# Tuning a nanobody against a Roseovarius phage tail assembly protein

The starting design was a 117-residue nanobody modelled against a phage tail assembly protein from Roseovarius sp. HI0049, possibly just one domain of it. It sat against the target's helices with its CDRs and framework face, while CDR2 ran alongside a strand near the target's C-terminus.

Target: MTKLKLEVPISHGGRTIRAVRIRRIPNRYIPKLCRAAEGDAFGFAEVAVALMTRLPEEVVGEFDAADFKRLALMLDRAIPKKLTTR

Starting nanobody: QVQLQESGGGLVQAGGSLRLSCAASGSIDSILAMGWYRQAPGKQRELVAVILGGSTLYADSVKGRFTISRDNAKNTVYLQMDSLRPEDTAVYYCNALDEEDFGESYWGQGTQVTVSS

Residues are numbered sequentially along each chain, not by an antibody scheme. Every structure and verdict here came from computation, and no affinity was measured.

In CDR2, Thr56 and Tyr58 paired backbone to backbone with target Lys81, Leu83 and Thr85, while Val50 and Leu52 rested on target Phe44. Framework Tyr37 hydrogen-bonded to the backbone of target Ala37 and Asp40. CDR3 covered target Phe42 and made salt bridges to Lys69, and CDR1's Leu32 lay against target Ala72 and Leu73. Each candidate was made from, and compared with, the baseline, meaning the best design up to that point.

## The loops over the target's helices

The first candidate combined G53R in CDR2 with E99D and G103L in CDR3, and was predicted to strengthen binding. Gly53 had only grazed target Asp76, whereas Arg53 leaned on target Leu73. The shorter Asp99 kept the salt bridge to target Lys69. Leu103 reached target Phe68 from a position that had made no steady contact, although the binder's Phe102 let go of that ring and of Ala65. Ser55 also gained hydrogen bonds to target Asp76.

Covering hydrophobic surface and anchoring CDR2 were both plausible benefits, but no single mutation could be credited. All three entered the baseline.

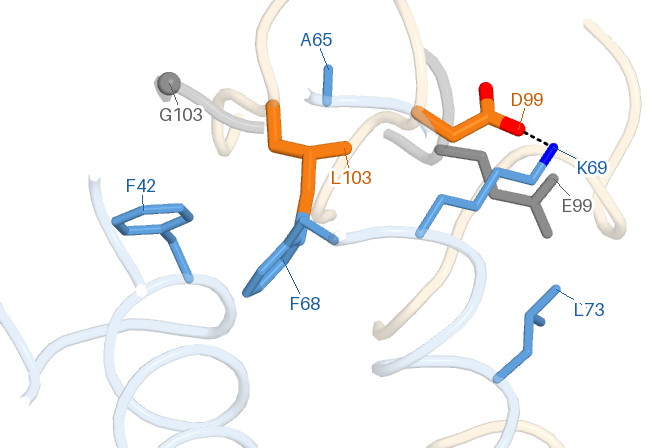
E99D and G103L near target Phe42, Phe68 and Lys69, with old side chains in gray, new ones in orange and target residues in blue. These views use one predicted model apiece and draw its polar contacts as dashes; only those that persist from model to model count as bonds in the text.

L32Y, in CDR1, was predicted to be strongly deleterious. Leu32 had rested against target Leu73, but with tyrosine the complex could no longer be placed reliably, leaving no new contacts to interpret. A long ring with a polar tip may have been a poor fit for this largely nonpolar helix surface. Leucine stayed.

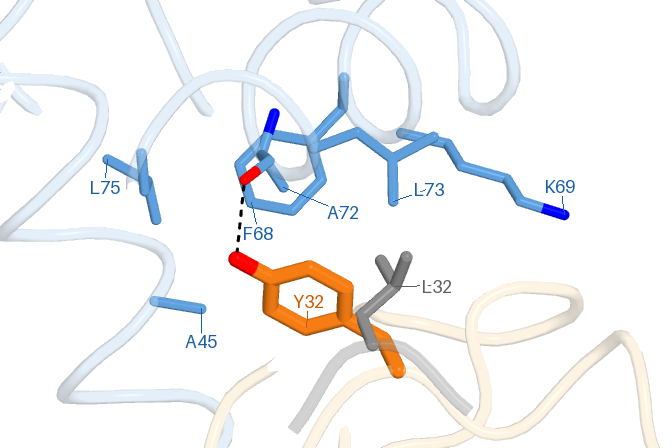
L32Y beside target Lys69, Ala72, Leu73 and Leu75.

Pairing A33P in CDR1 with L57P in CDR2 underperformed by a wide margin in silico, and again gave no trustworthy binding arrangement. Ala33 had been at the edge of contact with target Ala41, while Leu57 had nestled against target Cys34 and Leu83. Proline lacks a backbone NH and fits poorly within strands, so it could have distorted the strand pairing around position 57 or the nanobody's own fold at 33. Neither mutation was kept.

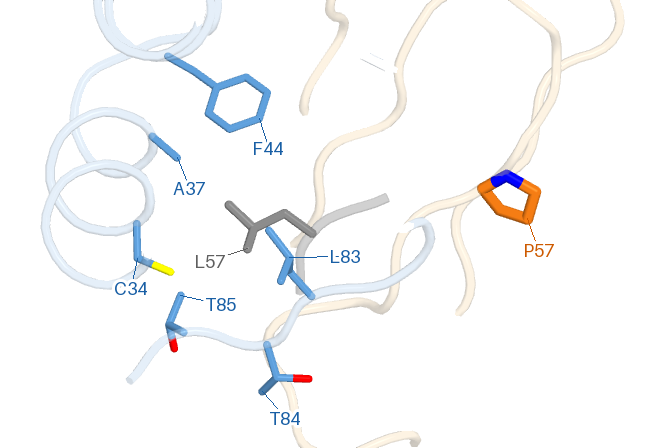
L57P, with the variant laid onto the earlier design's pose, near target Cys34, Phe44 and Leu83.

## CDR2 along the target's strand

T56E was predicted to be beneficial and joined the baseline. Glu56 made the same backbone hydrogen bonds to target Lys81 and Leu83 that threonine had. Elsewhere, Phe102 regained target Ala65 and Leu103 slipped off Phe68, which did little to explain the gain. A reasonable inference was that a negative charge suited the neighborhood of target Lys81 and Lys82, even though no salt bridge to either appeared in this model.

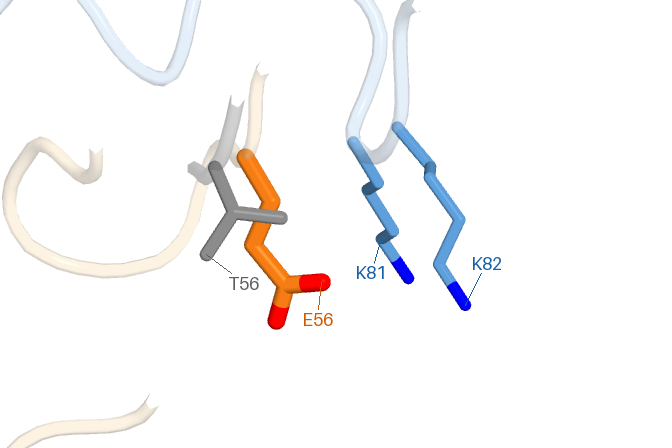
T56E next to target Lys81 and Lys82.

Two residues along, Y58Q was predicted to be neutral. Gln58 gave up the tyrosine's contact with target Lys82 but preserved the backbone pairing with Leu83 and Thr85, and the binder's Leu57 picked up Thr85. The main chain seemed to do the important work here. The baseline retained Tyr58.

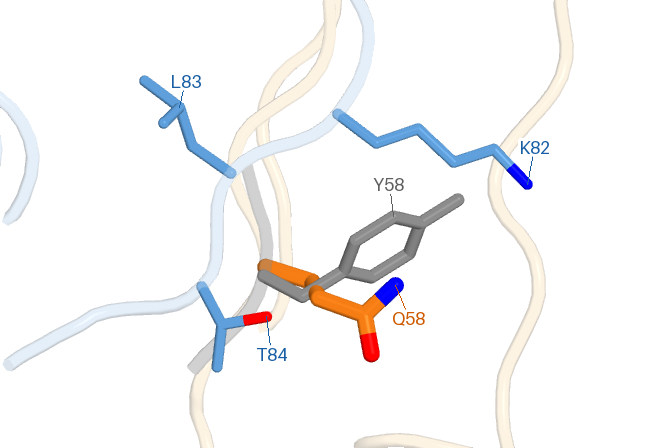
Y58Q alongside target Lys82, Leu83 and Thr84.

A59V was predicted to weaken binding sharply. Ala59 had only brushed target Thr84 and Thr85, and valine likewise just skimmed Thr85. The neighboring Asp60 lost its contact with target Thr84 and met Arg86, while a few other contacts came and went. These small changes did not account for so large a drop. Perhaps the branched side chain disturbed the way this end of CDR2 sat on the nanobody's own framework. Alanine was retained.

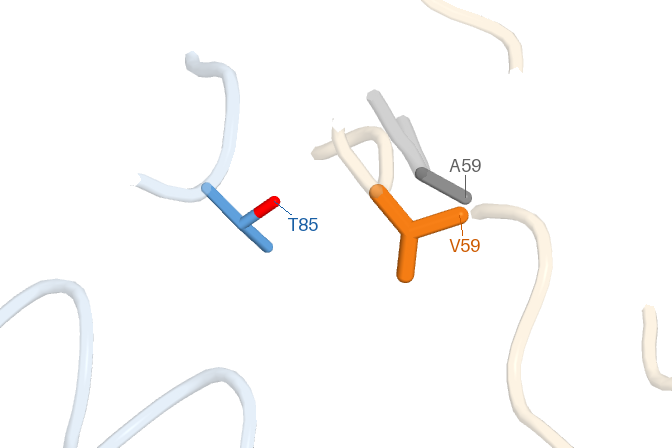
A59V close to target Thr85.

The candidate carrying A59Y and F102V also underperformed heavily in silico. Tyr59 did make contact with target Thr85. In CDR3, however, Phe102 had covered target Ala65, Phe68 and Lys69, and the smaller valine held none of them. Ser55 lost its hydrogen bonds to target Asp76 as well. Extra bulk at 59, lost coverage at 102, or both could have been responsible, and the pair was dropped.

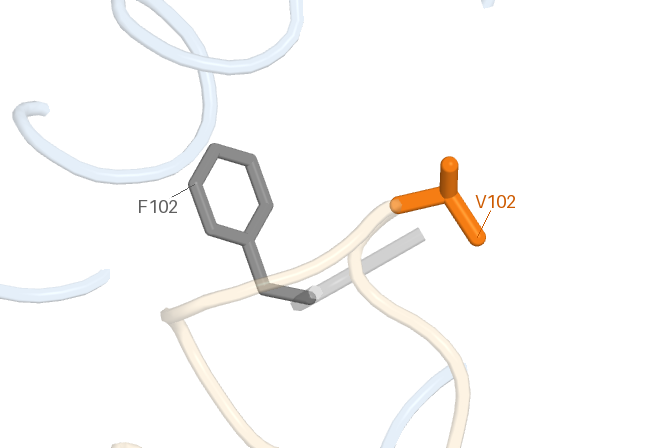
F102V, with the old binder laid onto the new pose and no target residue close enough to be drawn.

L32N with A59N was predicted to be highly deleterious. Asn32 touched target Ala72 in place of Leu73, and Arg53 also left Leu73, while Asn59 stayed at the fringe of target Thr85. Asp99 lost its salt bridge to target Lys69. New bridges, from Glu100 to target Lys69 and from Glu56 to target Lys82, did not rescue the candidate.

A polar amide probably suited the nonpolar patch less well than leucine, though replacing Ala59 may have been enough by itself. The baseline was unchanged.

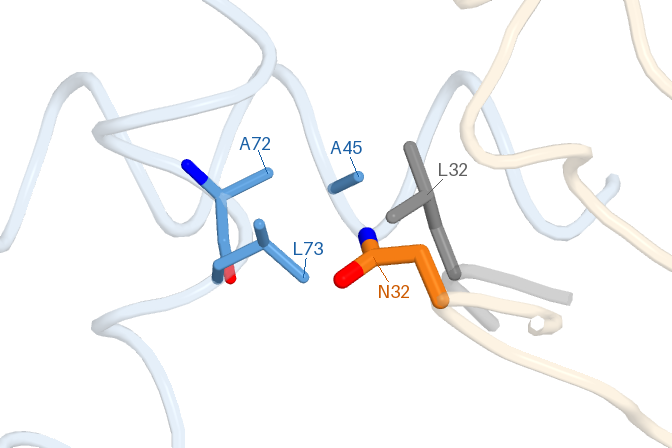
L32N facing target Ala45, Ala72 and Leu73.

## Around target Phe42, Phe44 and Asp76

In CDR3, L103F was predicted to weaken binding. In this baseline Leu103 made only glancing contact with target Phe42, and phenylalanine settled against it more fully. The contacts therefore did not explain the loss, although a rigid ring might have been harder for the loop to accommodate. Added contact did not guarantee a better prediction, and Leu103 remained.

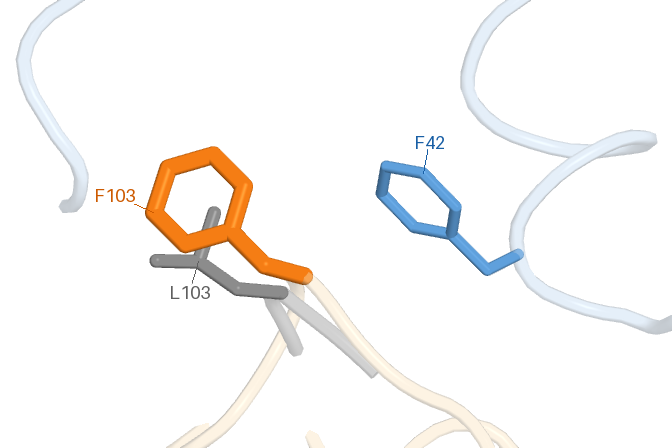
L103F against target Phe42.

V50I and G54T, both in CDR2, together outperformed the baseline in silico. Ile50 kept valine's contact with target Phe44 and, being one carbon larger, also reached target Ala37. Thr54 preserved glycine's backbone hydrogen bond to target Asp76 and added side-chain bonds to Asp76 and Lys81, as a hydroxyl can both donate and accept. Leu103 returned to target Phe68, while Arg53 left Leu73 and Phe102 left Ala65.

Fuller hydrophobic filling and a richer polar network could each have helped. Both mutations were carried forward.

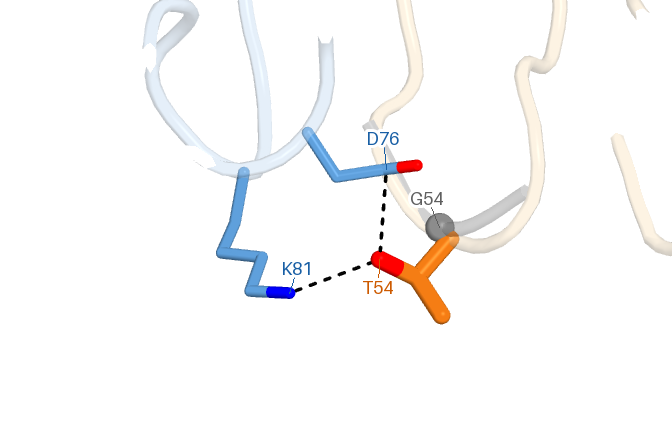
G54T with target Asp76 and Lys81.

The double reversion I50V and E56T was predicted to weaken binding greatly. Val50 still touched target Phe44 but no longer reached Ala37. Thr56 kept the strand pairing and even added a hydrogen bond to the backbone of target Lys81, while Leu57 traded target Thr84 for Cys34. The result fitted a role for the larger side chain at 50, the charge at 56, or both. Ile50 and Glu56 stayed.

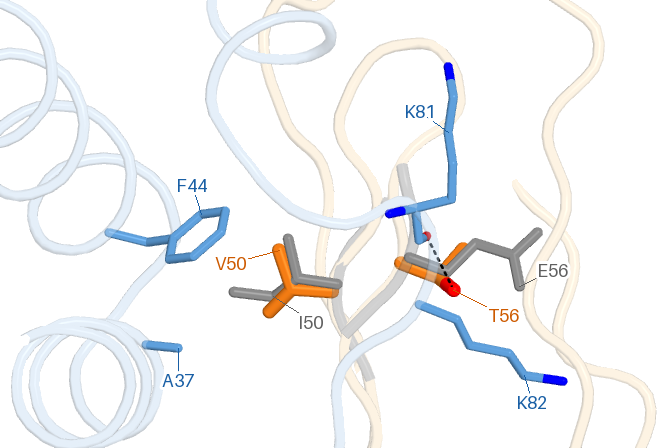
E56T and I50V with target Ala37, Phe44, Lys81 and Lys82.

Y58Q, now paired with E104K in CDR3, performed about as well as the baseline in silico. Gln58 again maintained the backbone bonds to target Leu83 and Thr85. Glu104 had no lasting contact with the target and Lys104 only approached Phe42, which may be why a charge reversal was tolerated. Neither was adopted.

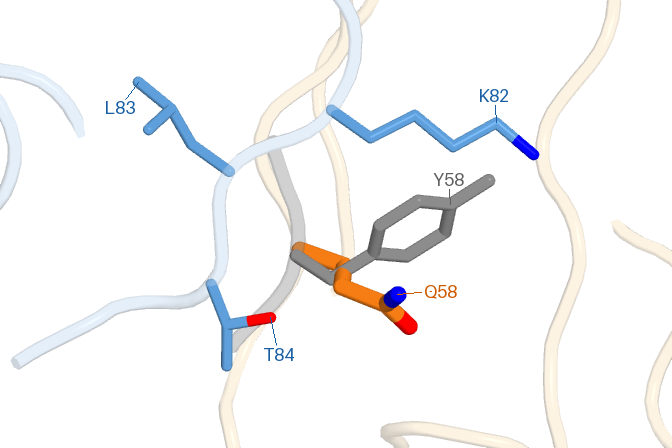
Y58Q by target Lys82, Leu83 and Thr84.

## The loop at target Asp40

L32F combined with S105W was predicted to be deleterious. Phe32 touched target Ala72, Leu73 and Leu75, where leucine had touched Lys69 and Leu73. In CDR3, Ser105 had hydrogen-bonded to target Asp40; tryptophan instead bonded to the backbone of Gly39 and spread over Asp40, Ala41 and Phe44.

The whole nanobody shifted, and framework Tyr37 lost its hold on target Gly39 and Asp40. The two large rings apparently gained their contacts at the expense of the existing fit, though their separate effects were unknown. Both were discarded.

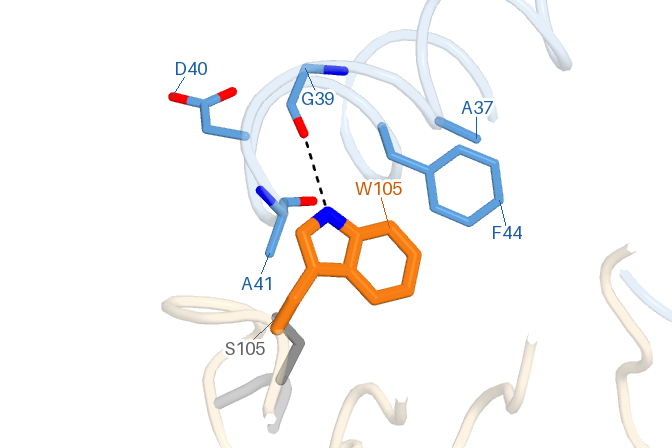
S105W near target Gly39, Asp40, Ala41 and Phe44, with the old binder laid onto the new pose.

The more conservative S105N also underperformed in silico. Asn105 still hydrogen-bonded to target Asp40 and added contact with Asp40 and Phe42, so no missing interaction explained the result. Serine's compact hydroxyl may simply have fitted this spot with less crowding, and it was kept.

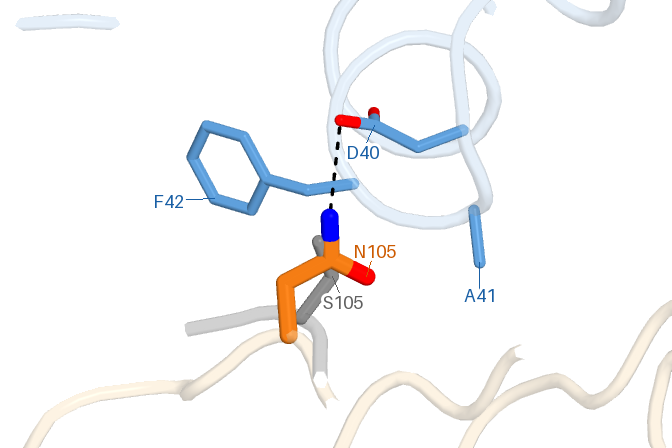
S105N among target Asp40, Ala41 and Phe42.

## The CDR2 turn beside target Lys81

S55T was predicted to leave binding essentially unchanged. Threonine preserved serine's backbone and side-chain hydrogen bonds to target Asp76 and its contact with Lys81, while also reaching Ile79. The shared hydroxyl was presumably what mattered, and the baseline kept Ser55.

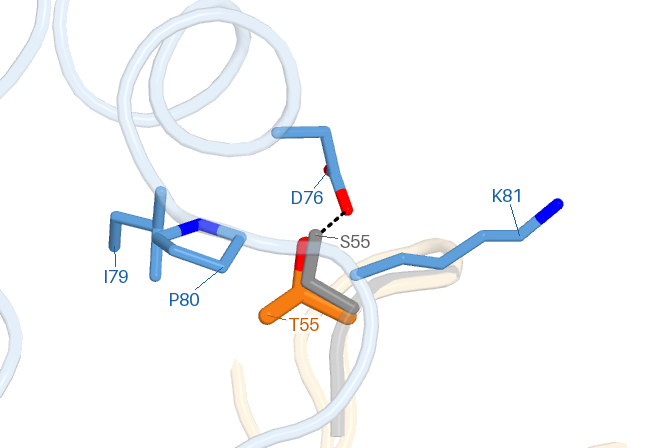
S55T near target Asp76, Ile79, Pro80 and Lys81.

S55T together with E56T was predicted to be severely deleterious. Thr55 made additional hydrogen bonds to target Asp76 and Lys81, but Thr56 had no stable contact, losing the backbone pairing that Glu56 had made with target Lys81 and Leu83. Because S55T alone had been neutral, this comparison pointed to the removal of Glu56. Threonine had paired normally in earlier models, so the lost charge was a more consistent explanation than any inability to form the strand. The pair was rejected.

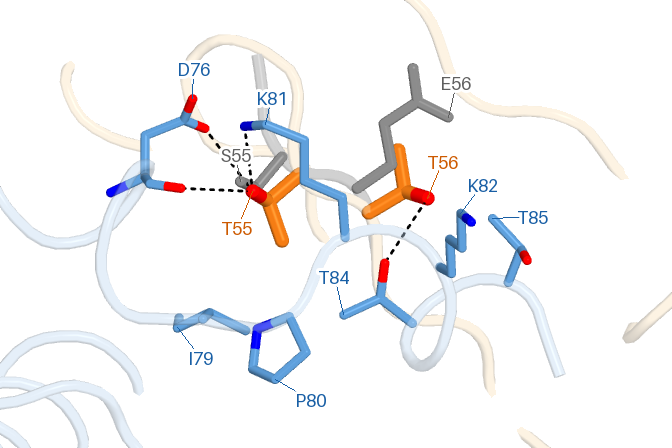
S55T and E56T with target Asp76, Lys81, Lys82 and Thr84.

## The resulting interface

The best design carried V50I, G53R, G54T, T56E, E99D and G103L. It far outperformed the starting nanobody in silico, and its interface was predicted with confidence.

Final nanobody: QVQLQESGGGLVQAGGSLRLSCAASGSIDSILAMGWYRQAPGKQRELVAIILRTSELYADSVKGRFTISRDNAKNTVYLQMDSLRPEDTAVYYCNALDDEDFLESYWGQGTQVTVSS

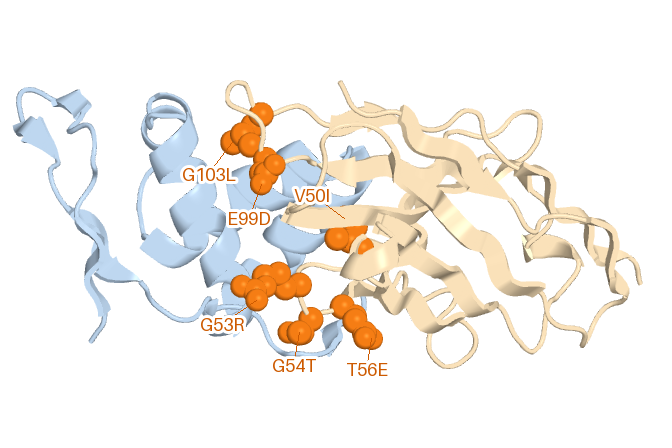
The whole final complex, with the target in pale blue, the binder in pale orange and side chains that differ from the start as orange spheres.

The predictions favored a CDR2 that paired with the backbone of target Lys81, Leu83 and Thr85, with glutamate at binder position 56 near the lysines. Position 58 accepted tyrosine or glutamine. Target Asp76 was held by the backbone of binder residues 53 to 55 and by small hydroxyl side chains at 54 and 55.

Aliphatic side chains suited the hydrophobic surfaces: Ile50, Leu52 and Leu57 around target Phe44, Leu97 and Leu103 on target Phe42, and Leu32 on target Leu73. An acidic residue at 99 met target Lys69, while Tyr37 and the small Ser105 held the loop at target Asp40.

The changes to avoid, by these predictions, were removing Glu56, enlarging Ala59 or Ser105, and putting tyrosine at 32 or phenylalanine at 103. Other replacements of Leu32, prolines at 33 and 57, and valine at 102 were also suspect, though they were tested only in combinations.